# A nanobody against an SCP2 sterol-binding domain

A leucine on one helix of the target sits at the heart of this site, ringed by the nanobody's aromatic side chains. The target is an SCP2 sterol-binding domain-containing protein from an Actinomycetes bacterium. Nothing here is measured: every structure and every effect on binding is a prediction.

Target sequence: MLLERAQAVTPDSVEAFFEELASRGHEPLLRKATGSARFDVGDGKRTERWSVTIDKGDIRVSRKNAAADCVVRADKASFERAVVGDLNLMAAVLRGEVVVEGDPRLLVVIQRLFPRPSGRRPRRKSSGSARKPK

Starting nanobody: QVQLQESGGGLVQPGGSLRLSCAASGRTFSNAWMSWFRQAPGKEREFVAVAASSDGDTFYADSVQGRFTVSRDDAKNTVYLQMNSLKPEDTAVYYCAIAVFERGRPMLFYWGQGTQVTVSS

Predicted complex (target, then binder):
Amino acid sequence: MLLERAQAVTPDSVEAFFEELASRGHEPLLRKATGSARFDVGDGKRTERWSVTIDKGDIRVSRKNAAADCVVRADKASFERAVVGDLNLMAAVLRGEVVVEGDPRLLVVIQRLFPRPSGRRPRRKSSGSARKPK
Amino acid sequence: QVQLQESGGGLVQPGGSLRLSCAASGRTFSNAWMSWFRQAPGKEREFVAVAASSDGDTFYADSVQGRFTVSRDDAKNTVYLQMNSLKPEDTAVYYCAIAVFERGRPMLFYWGQGTQVTVSS
Repeated sequence: MLLERAQAVTPDSVEAFFEELASRGHEPLLRKATGSARFDVGDGKRTERWSVTIDKGDIRVSRKNAAADCVVRADKASFERAVVGDLNLMAAVLRGEVVVEGDPRLLVVIQRLFPRPSGRRPRRKSSGSARKPK
Repeated sequence: QVQLQESGGGLVQPGGSLRLSCAASGRTFSNAWMSWFRQAPGKEREFVAVAASSDGDTFYADSVQGRFTVSRDDAKNTVYLQMNSLKPEDTAVYYCAIAVFERGRPMLFYWGQGTQVTVSS
């Protein structure tokens, strides 16, 4: 009996991050930003690619292997930590854990969309928001 | 020759403030991140803060968020670290580091010689 198909209910945090980003359409934090970044997320055998194009705050995400102004390469474990707020991507680049090619200024802008690591867990919107469990 | 010169370290009481400066010379750093690291005795060097541009694109380690502010002045080729509400665990040698990003080349890191910060109760 194959039960592997049932685990489709466990969300991939990297996929969830990019799907949420795509669903925004327009992001006011990025209203002065124009450019493209590609995130190459690998586990040592397979690379998943997420291409992000920003045009004055209008966000598009695709799975195409497209050329970009900035290419970010990270292993999946590291990127999973970043999208849940356990890793600052800028710090990871400075430690050599994440590799950046091209113009890193777009990564700086995009980093503002990642959850911030803190001594307290980041809160969602206060009214009606669920808290992240421990 | 690229040289990074830190200044502004010293002895301060808990709760006090210090402002570190790092003046860079020997090249222009237009496509660069200017950052601070620190190393306490017997510990590994750890990330503190980075200014990716003069326009306030900044990031901080959790342990200093809300207490430290990094800034830079590209005309002076200088990065600053304002340290407020200092704690004994902030005691370390503070190093500035500049990461330069060039197309088709590995990142280049330049490190300063360090300046001692001691927070003593």

Numbering runs sequentially along each chain, not by an antibody scheme. The target's leucine is L94, contacted by binder residues W33, F37, F47, V50 and F109. Each mutant is built on, and compared with, the best design so far, called the baseline.

## The CDR loops around the site

Binder R103, in CDR3, has no steady target contact. If we make R103P, do we lose affinity?

No, predicted affinity is kept, and the baseline stays. The proline finds no steady partner either, though the pose shifts and binder F37 meets target R95.

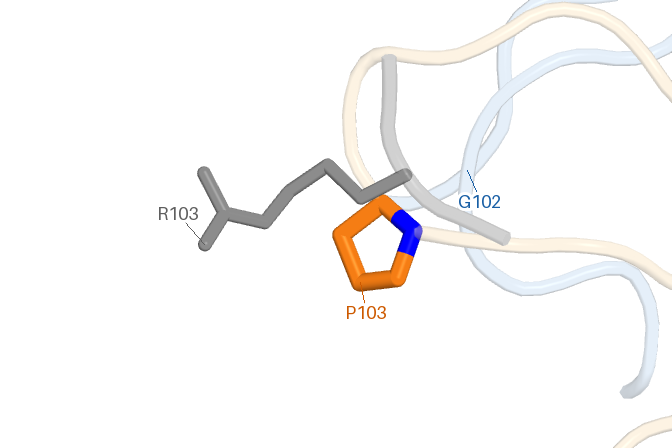
R103P near target G102, with the old side chain gray, the new one orange and target residues blue. Only one of the repeated predictions is pictured each time, with dashes for its possible hydrogen bonds; the text counts only contacts that most of the models share.

Binder G56 in CDR2 has no lasting contact, while F101 in CDR3 rests on target P104. Is the G56Y, F101E mutant predicted to strengthen or weaken binding?

It is predicted to weaken it greatly, and no reliable pose emerges. Putting a charge against a nonpolar surface may be costly, but this mutant cannot separate the two edits.

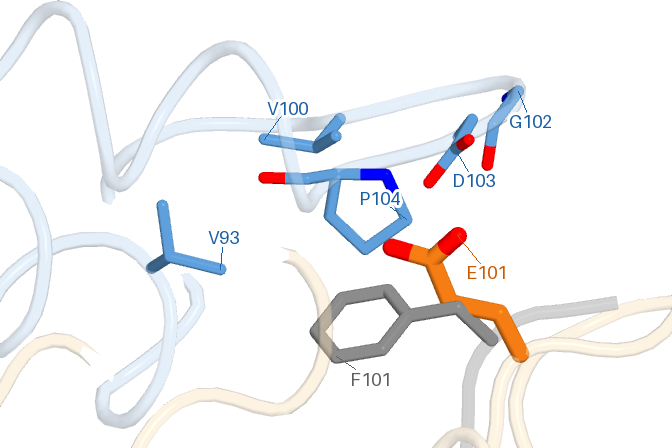
F101E laid onto the earlier pose, with target V93, V100, G102, D103 and P104.

Binder A52, in CDR2, grazes target V108. Would A52K strengthen the grip?

No, the modelled grip is far weaker. The binder cannot be placed with confidence, perhaps because a long, charged lysine does not fit beside that valine.

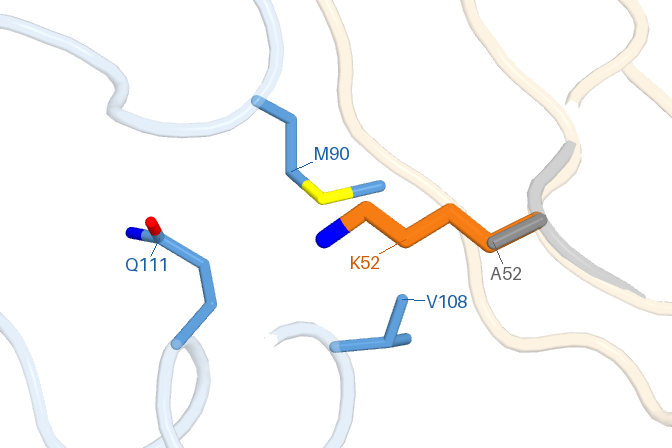
A52K laid onto the earlier pose, with target M90, V108 and Q111.

Binder T58, also in CDR2, just reaches target R112. If we make T58Y, does affinity fall?

No, computed affinity holds, and the edit is set aside. The tyrosine has no steady contact, which may be why its bulk is tolerated.

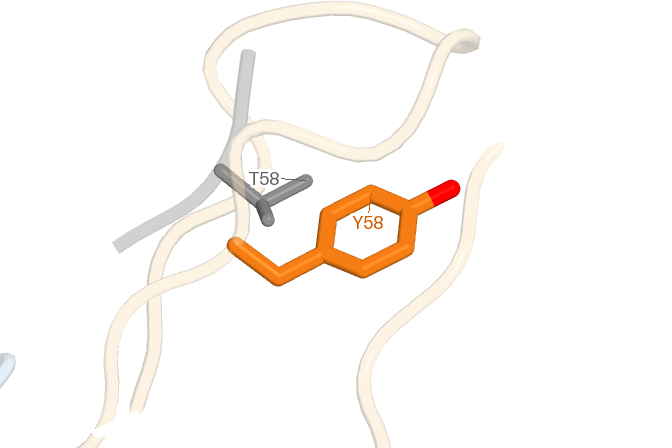
T58Y, with no target residue close enough to draw.

Back at binder G56, which lacks a target partner, is G56Y alone predicted to strengthen or weaken binding?

Neither; predicted binding stays about the same, so glycine remains. The pose shifts without the tyrosine engaging the target. This points to F101E as the likely cause of the double mutant's loss.

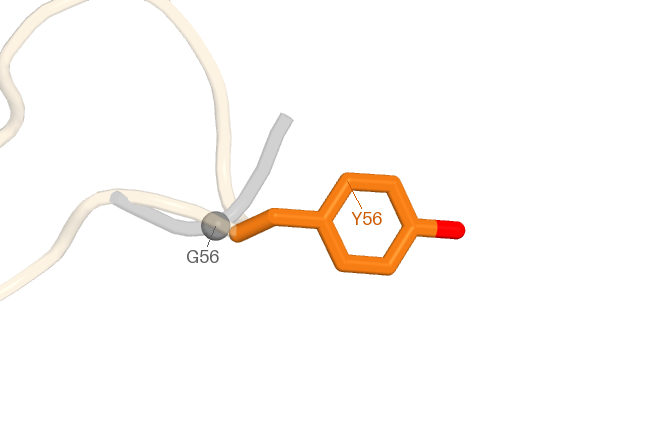
G56Y, with no target residue in drawing range.

Binder T28, in CDR1, makes no lasting target contact. Would T28S tighten the grip?

Yes, predicted binding strengthens, and this mutant becomes the baseline. Binder F37 gains contact with target R95, but the serine itself has no steady partner, so the contacts offer no direct explanation.

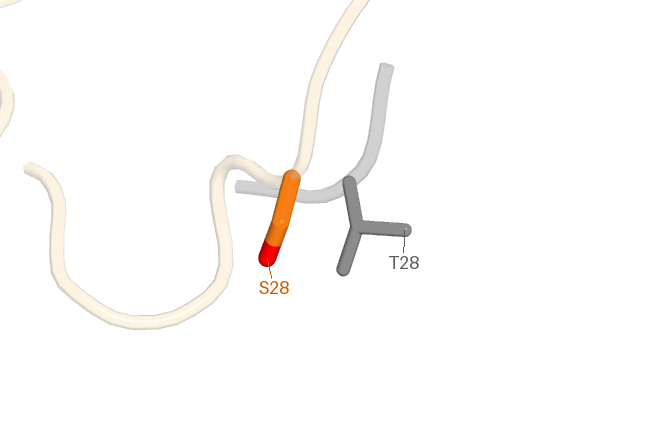
T28S, with no target residue near enough to show.

## CDR3 beside the target's strand and loop

Binder F101 now lies against target V93, V100 and P104. If we make F101L, do we lose affinity?

Yes, predicted affinity falls, and phenylalanine stays. Leucine holds only P104, although binder F109 picks up V93. The broad aromatic ring seems to span this nonpolar patch better than a smaller side chain can.

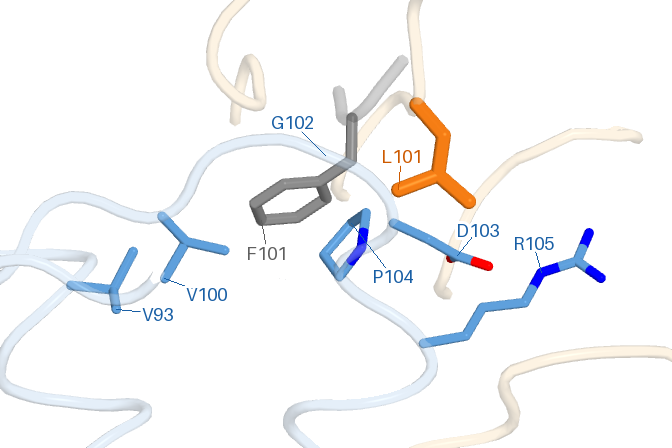
F101L among target V93, V100, G102, D103, P104 and R105.

Binder R105 brushes target E101. Is the R105N mutant predicted to bind more strongly or more weakly?

Neither; it is expected to match the baseline, which stands. Asparagine has no steady contact, suggesting that the glancing encounter of opposite charges contributes little.

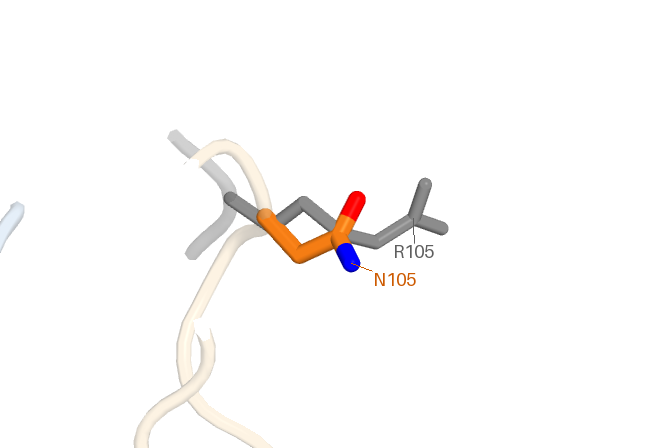
R105N, with the old binder laid onto the new pose and no target residue close enough to draw.

Binder R103 now skims target G102 and D103. Would R103K strengthen the hold?

No, modelled binding stays roughly where it is, and the edit is dropped. Lysine keeps the charge but loses those faint contacts, which appear dispensable.

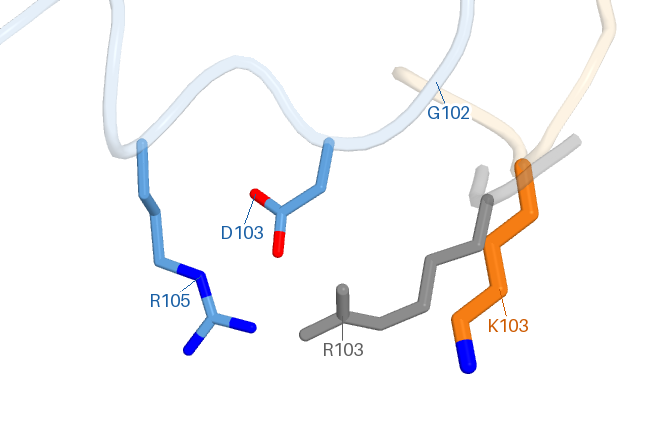
R103K near target G102, D103 and R105.

Binder E102 lightly touches target G102. If we make E102N, does it cost affinity?

No, predicted affinity is kept, as is the baseline. Asparagine makes the same light contact, so the charge seems unimportant. Binder P106 gains target V99, while binder M107 loses its packing against target V93.

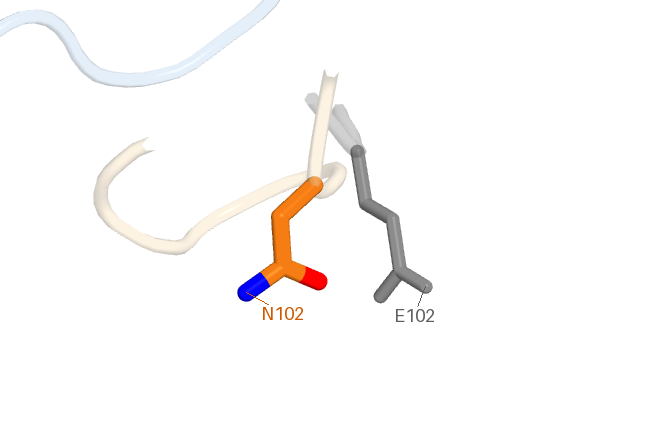
E102N, with no target residue drawn.

## CDR2 and the surface around target L94

Binder S53, in CDR2, has no steady target partner. Is S53N predicted to strengthen or weaken binding?

It is predicted to strengthen it, and joins T28S in the baseline. Asparagine has no steady partner either, leaving the gain unexplained by contacts.

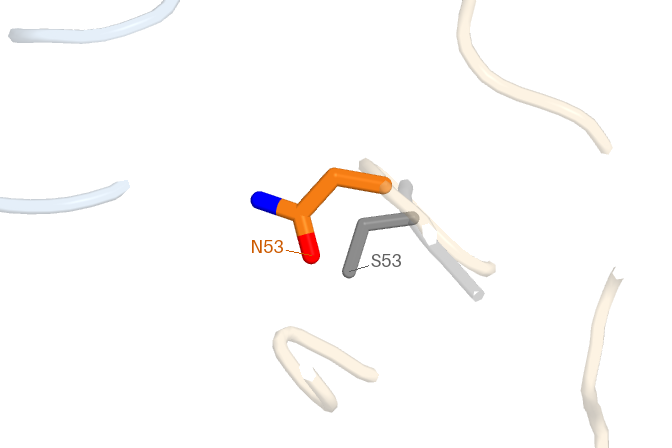
S53N, with no target residue within drawing distance.

Binder M107, in CDR3, only grazes target V93 and V100 in this baseline. Would M107P firm up the grip?

No, computed binding is about level, and methionine stays. Proline brushes target V99 and V100, apparently trading one marginal fit for another. Binder S35 and F109 gain contact with target L94 and V93, respectively.

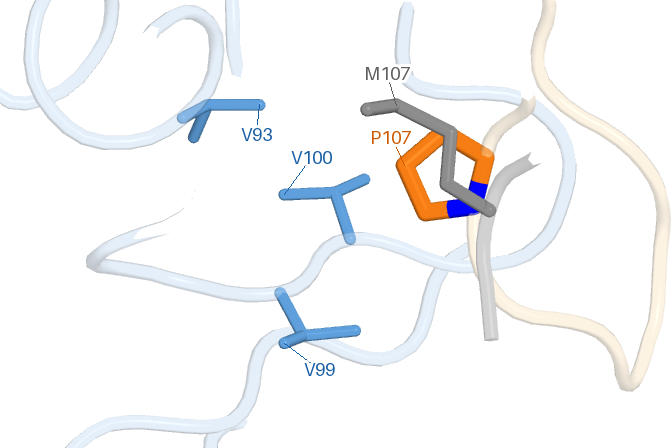
M107P beside target V93, V99 and V100.

Binder F109, in CDR3, leans on target L94. If we make F109W, do we lose affinity?

Yes, predicted affinity falls sharply, and the edit is discarded. Tryptophan still reaches L94, but binder F37, V50 and F101 lose target R95, M90 and V93, respectively. The larger ring may wedge the surfaces apart.

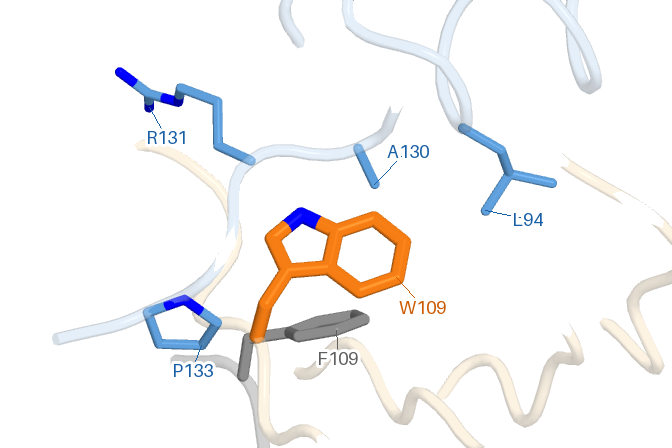
F109W with target L94, A130, R131 and P133.

In CDR3, binder R105 skims target E101, and M107 skims target V93 and V100. Is the R105K, M107F mutant predicted to strengthen or weaken binding?

It is predicted to weaken it, so neither edit is kept. Lysine has no steady contact. The new phenylalanine settles against target V93, V100 and L107, while binder F101 loses both valines. The rings may compete for one patch, though neither edit is tested alone.

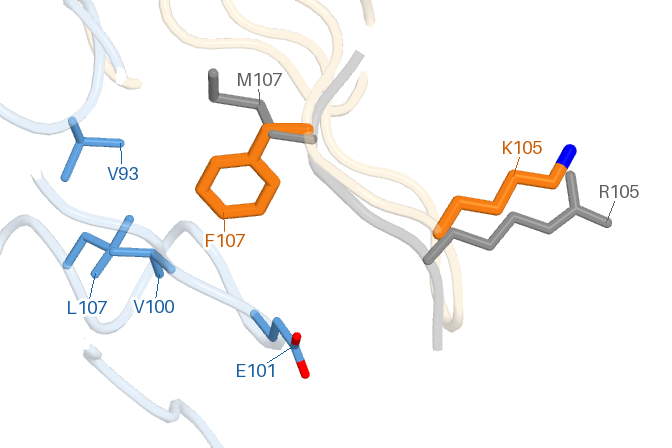
M107F and R105K, with target V93, V100, E101 and L107.

Binder S35, in CDR1, just reaches target L94. Would S35I strengthen the grip?

No, the predicted grip is much weaker, and serine remains. Isoleucine presses on L94, but binder F37 loses target R95 and binder F101 loses target V93. As with F109W, extra bulk here seems to disturb the surrounding fit.

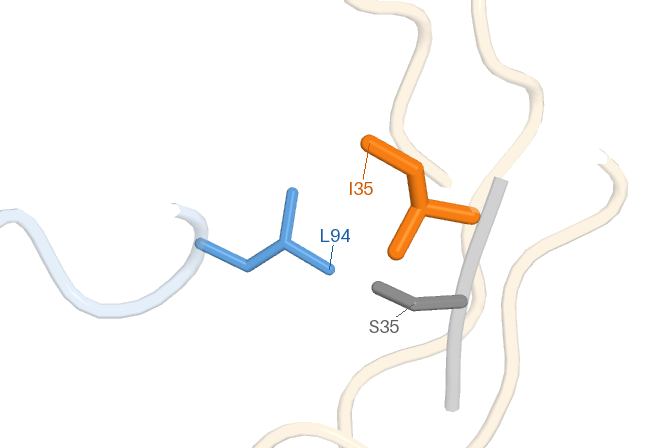
S35I next to target L94.

In CDR3, binder R103 grazes target G102, and binder F109 rests on target L94. If we make R103P and F109Q together, do we lose affinity?

No, predicted affinity rises greatly, and both edits enter the baseline. Proline still only grazes G102, while glutamine hydrogen-bonds to the backbone of target L94 and R95. Binder S35, F59 and M107 gain target L94, V108 and V99, respectively, and binder F47 lets go of L94.

Since R103P alone changes little in the starting design, F109Q is the likelier source, though the edits may cooperate. A slim amide can satisfy backbone groups that a phenyl ring cannot.

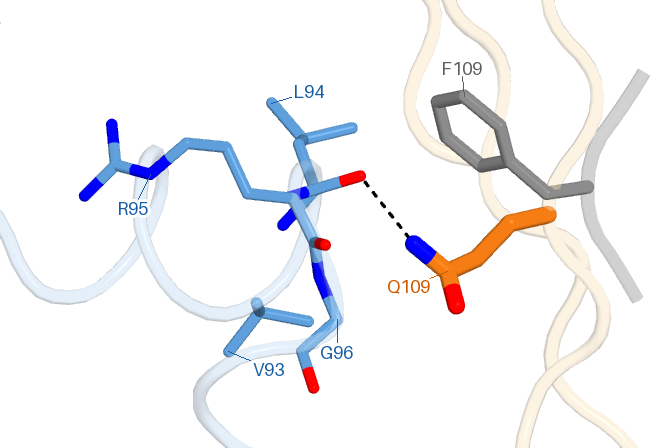
F109Q with target V93, L94, R95 and G96.

## The edge of the target's strand

Binder M107 now nestles against target V93, V99 and V100, and shares a backbone-to-backbone hydrogen bond with V100. Is M107P predicted to strengthen or weaken binding in this setting?

It is predicted to weaken it, and the baseline stands. Proline only brushes V99 and V100, although binder F47 regains target L94 and binder Q109 bonds to the backbone of target V93. Proline lacks both methionine's reach and a backbone NH, which probably matters only once this position is closely engaged.

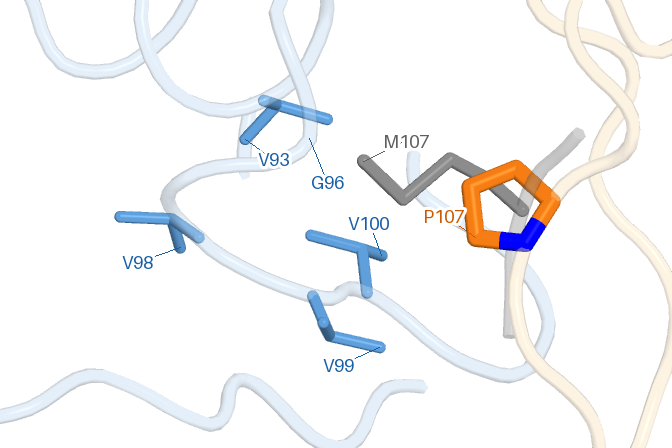
M107P with target V93, G96, V98, V99 and V100.

Binder P106, in CDR3, sits against target V99 and E101. Would P106D strengthen the hold?

No, predicted binding stays roughly the same, and proline is retained. Aspartate keeps V99 and forms a salt bridge with target R73, but repulsion from nearby target E101 may cancel the benefit. Binder R105 also gains a backbone hydrogen bond with target G102, and binder W111 meets target R95.

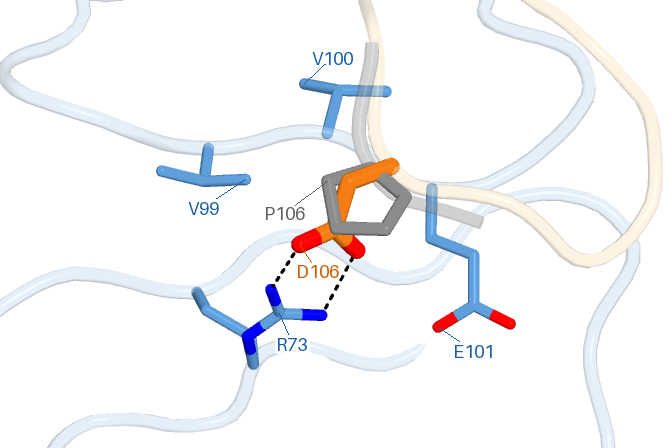
P106D with target R73, V99, V100 and E101.

## The whole interface

The best design carries T28S, S53N, R103P and F109Q, and is predicted to bind far better than the start.

Its sequence: QVQLQESGGGLVQPGGSLRLSCAASGRSFSNAWMSWFRQAPGKEREFVAVAANSDGDTFYADSVQGRFTVSRDDAKNTVYLQMNSLKPEDTAVYYCAIAVFEPGRPMLQYWGQGTQVTVSS

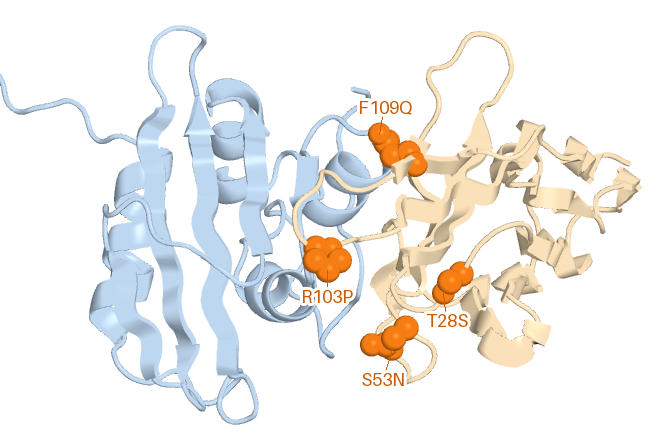
The final complex, with the target pale blue, the binder pale orange and side chains that differ from the start as orange spheres.

The predictions favor a nonpolar cover for the target's helices. Binder W33, F37, F47, V50 and F59 together supply it, over target M90, A91, L94 and V108. An aromatic ring at binder position 101 spans target V93, V100 and P104, and small side chains suit binder positions 35 and 52.

They also favor hydrogen bonds to the target's backbone. Glutamine at binder position 109 reaches target L94 and R95, while the backbones of binder E102 and M107 pair with target G102 and V100. The flexible methionine adds nonpolar contact along the strand, and binder D62 forms a salt bridge with target R116.

In the binder, the predictions argue against added bulk at 35 or 109, lysine at 52, a smaller or probably a charged side chain at 101, and proline at 107 once its backbone is paired. Positions 56, 58, 103 and 105 tolerate the single edits tried, while serine at 28 and asparagine at 53 are favored for reasons the contacts do not reveal.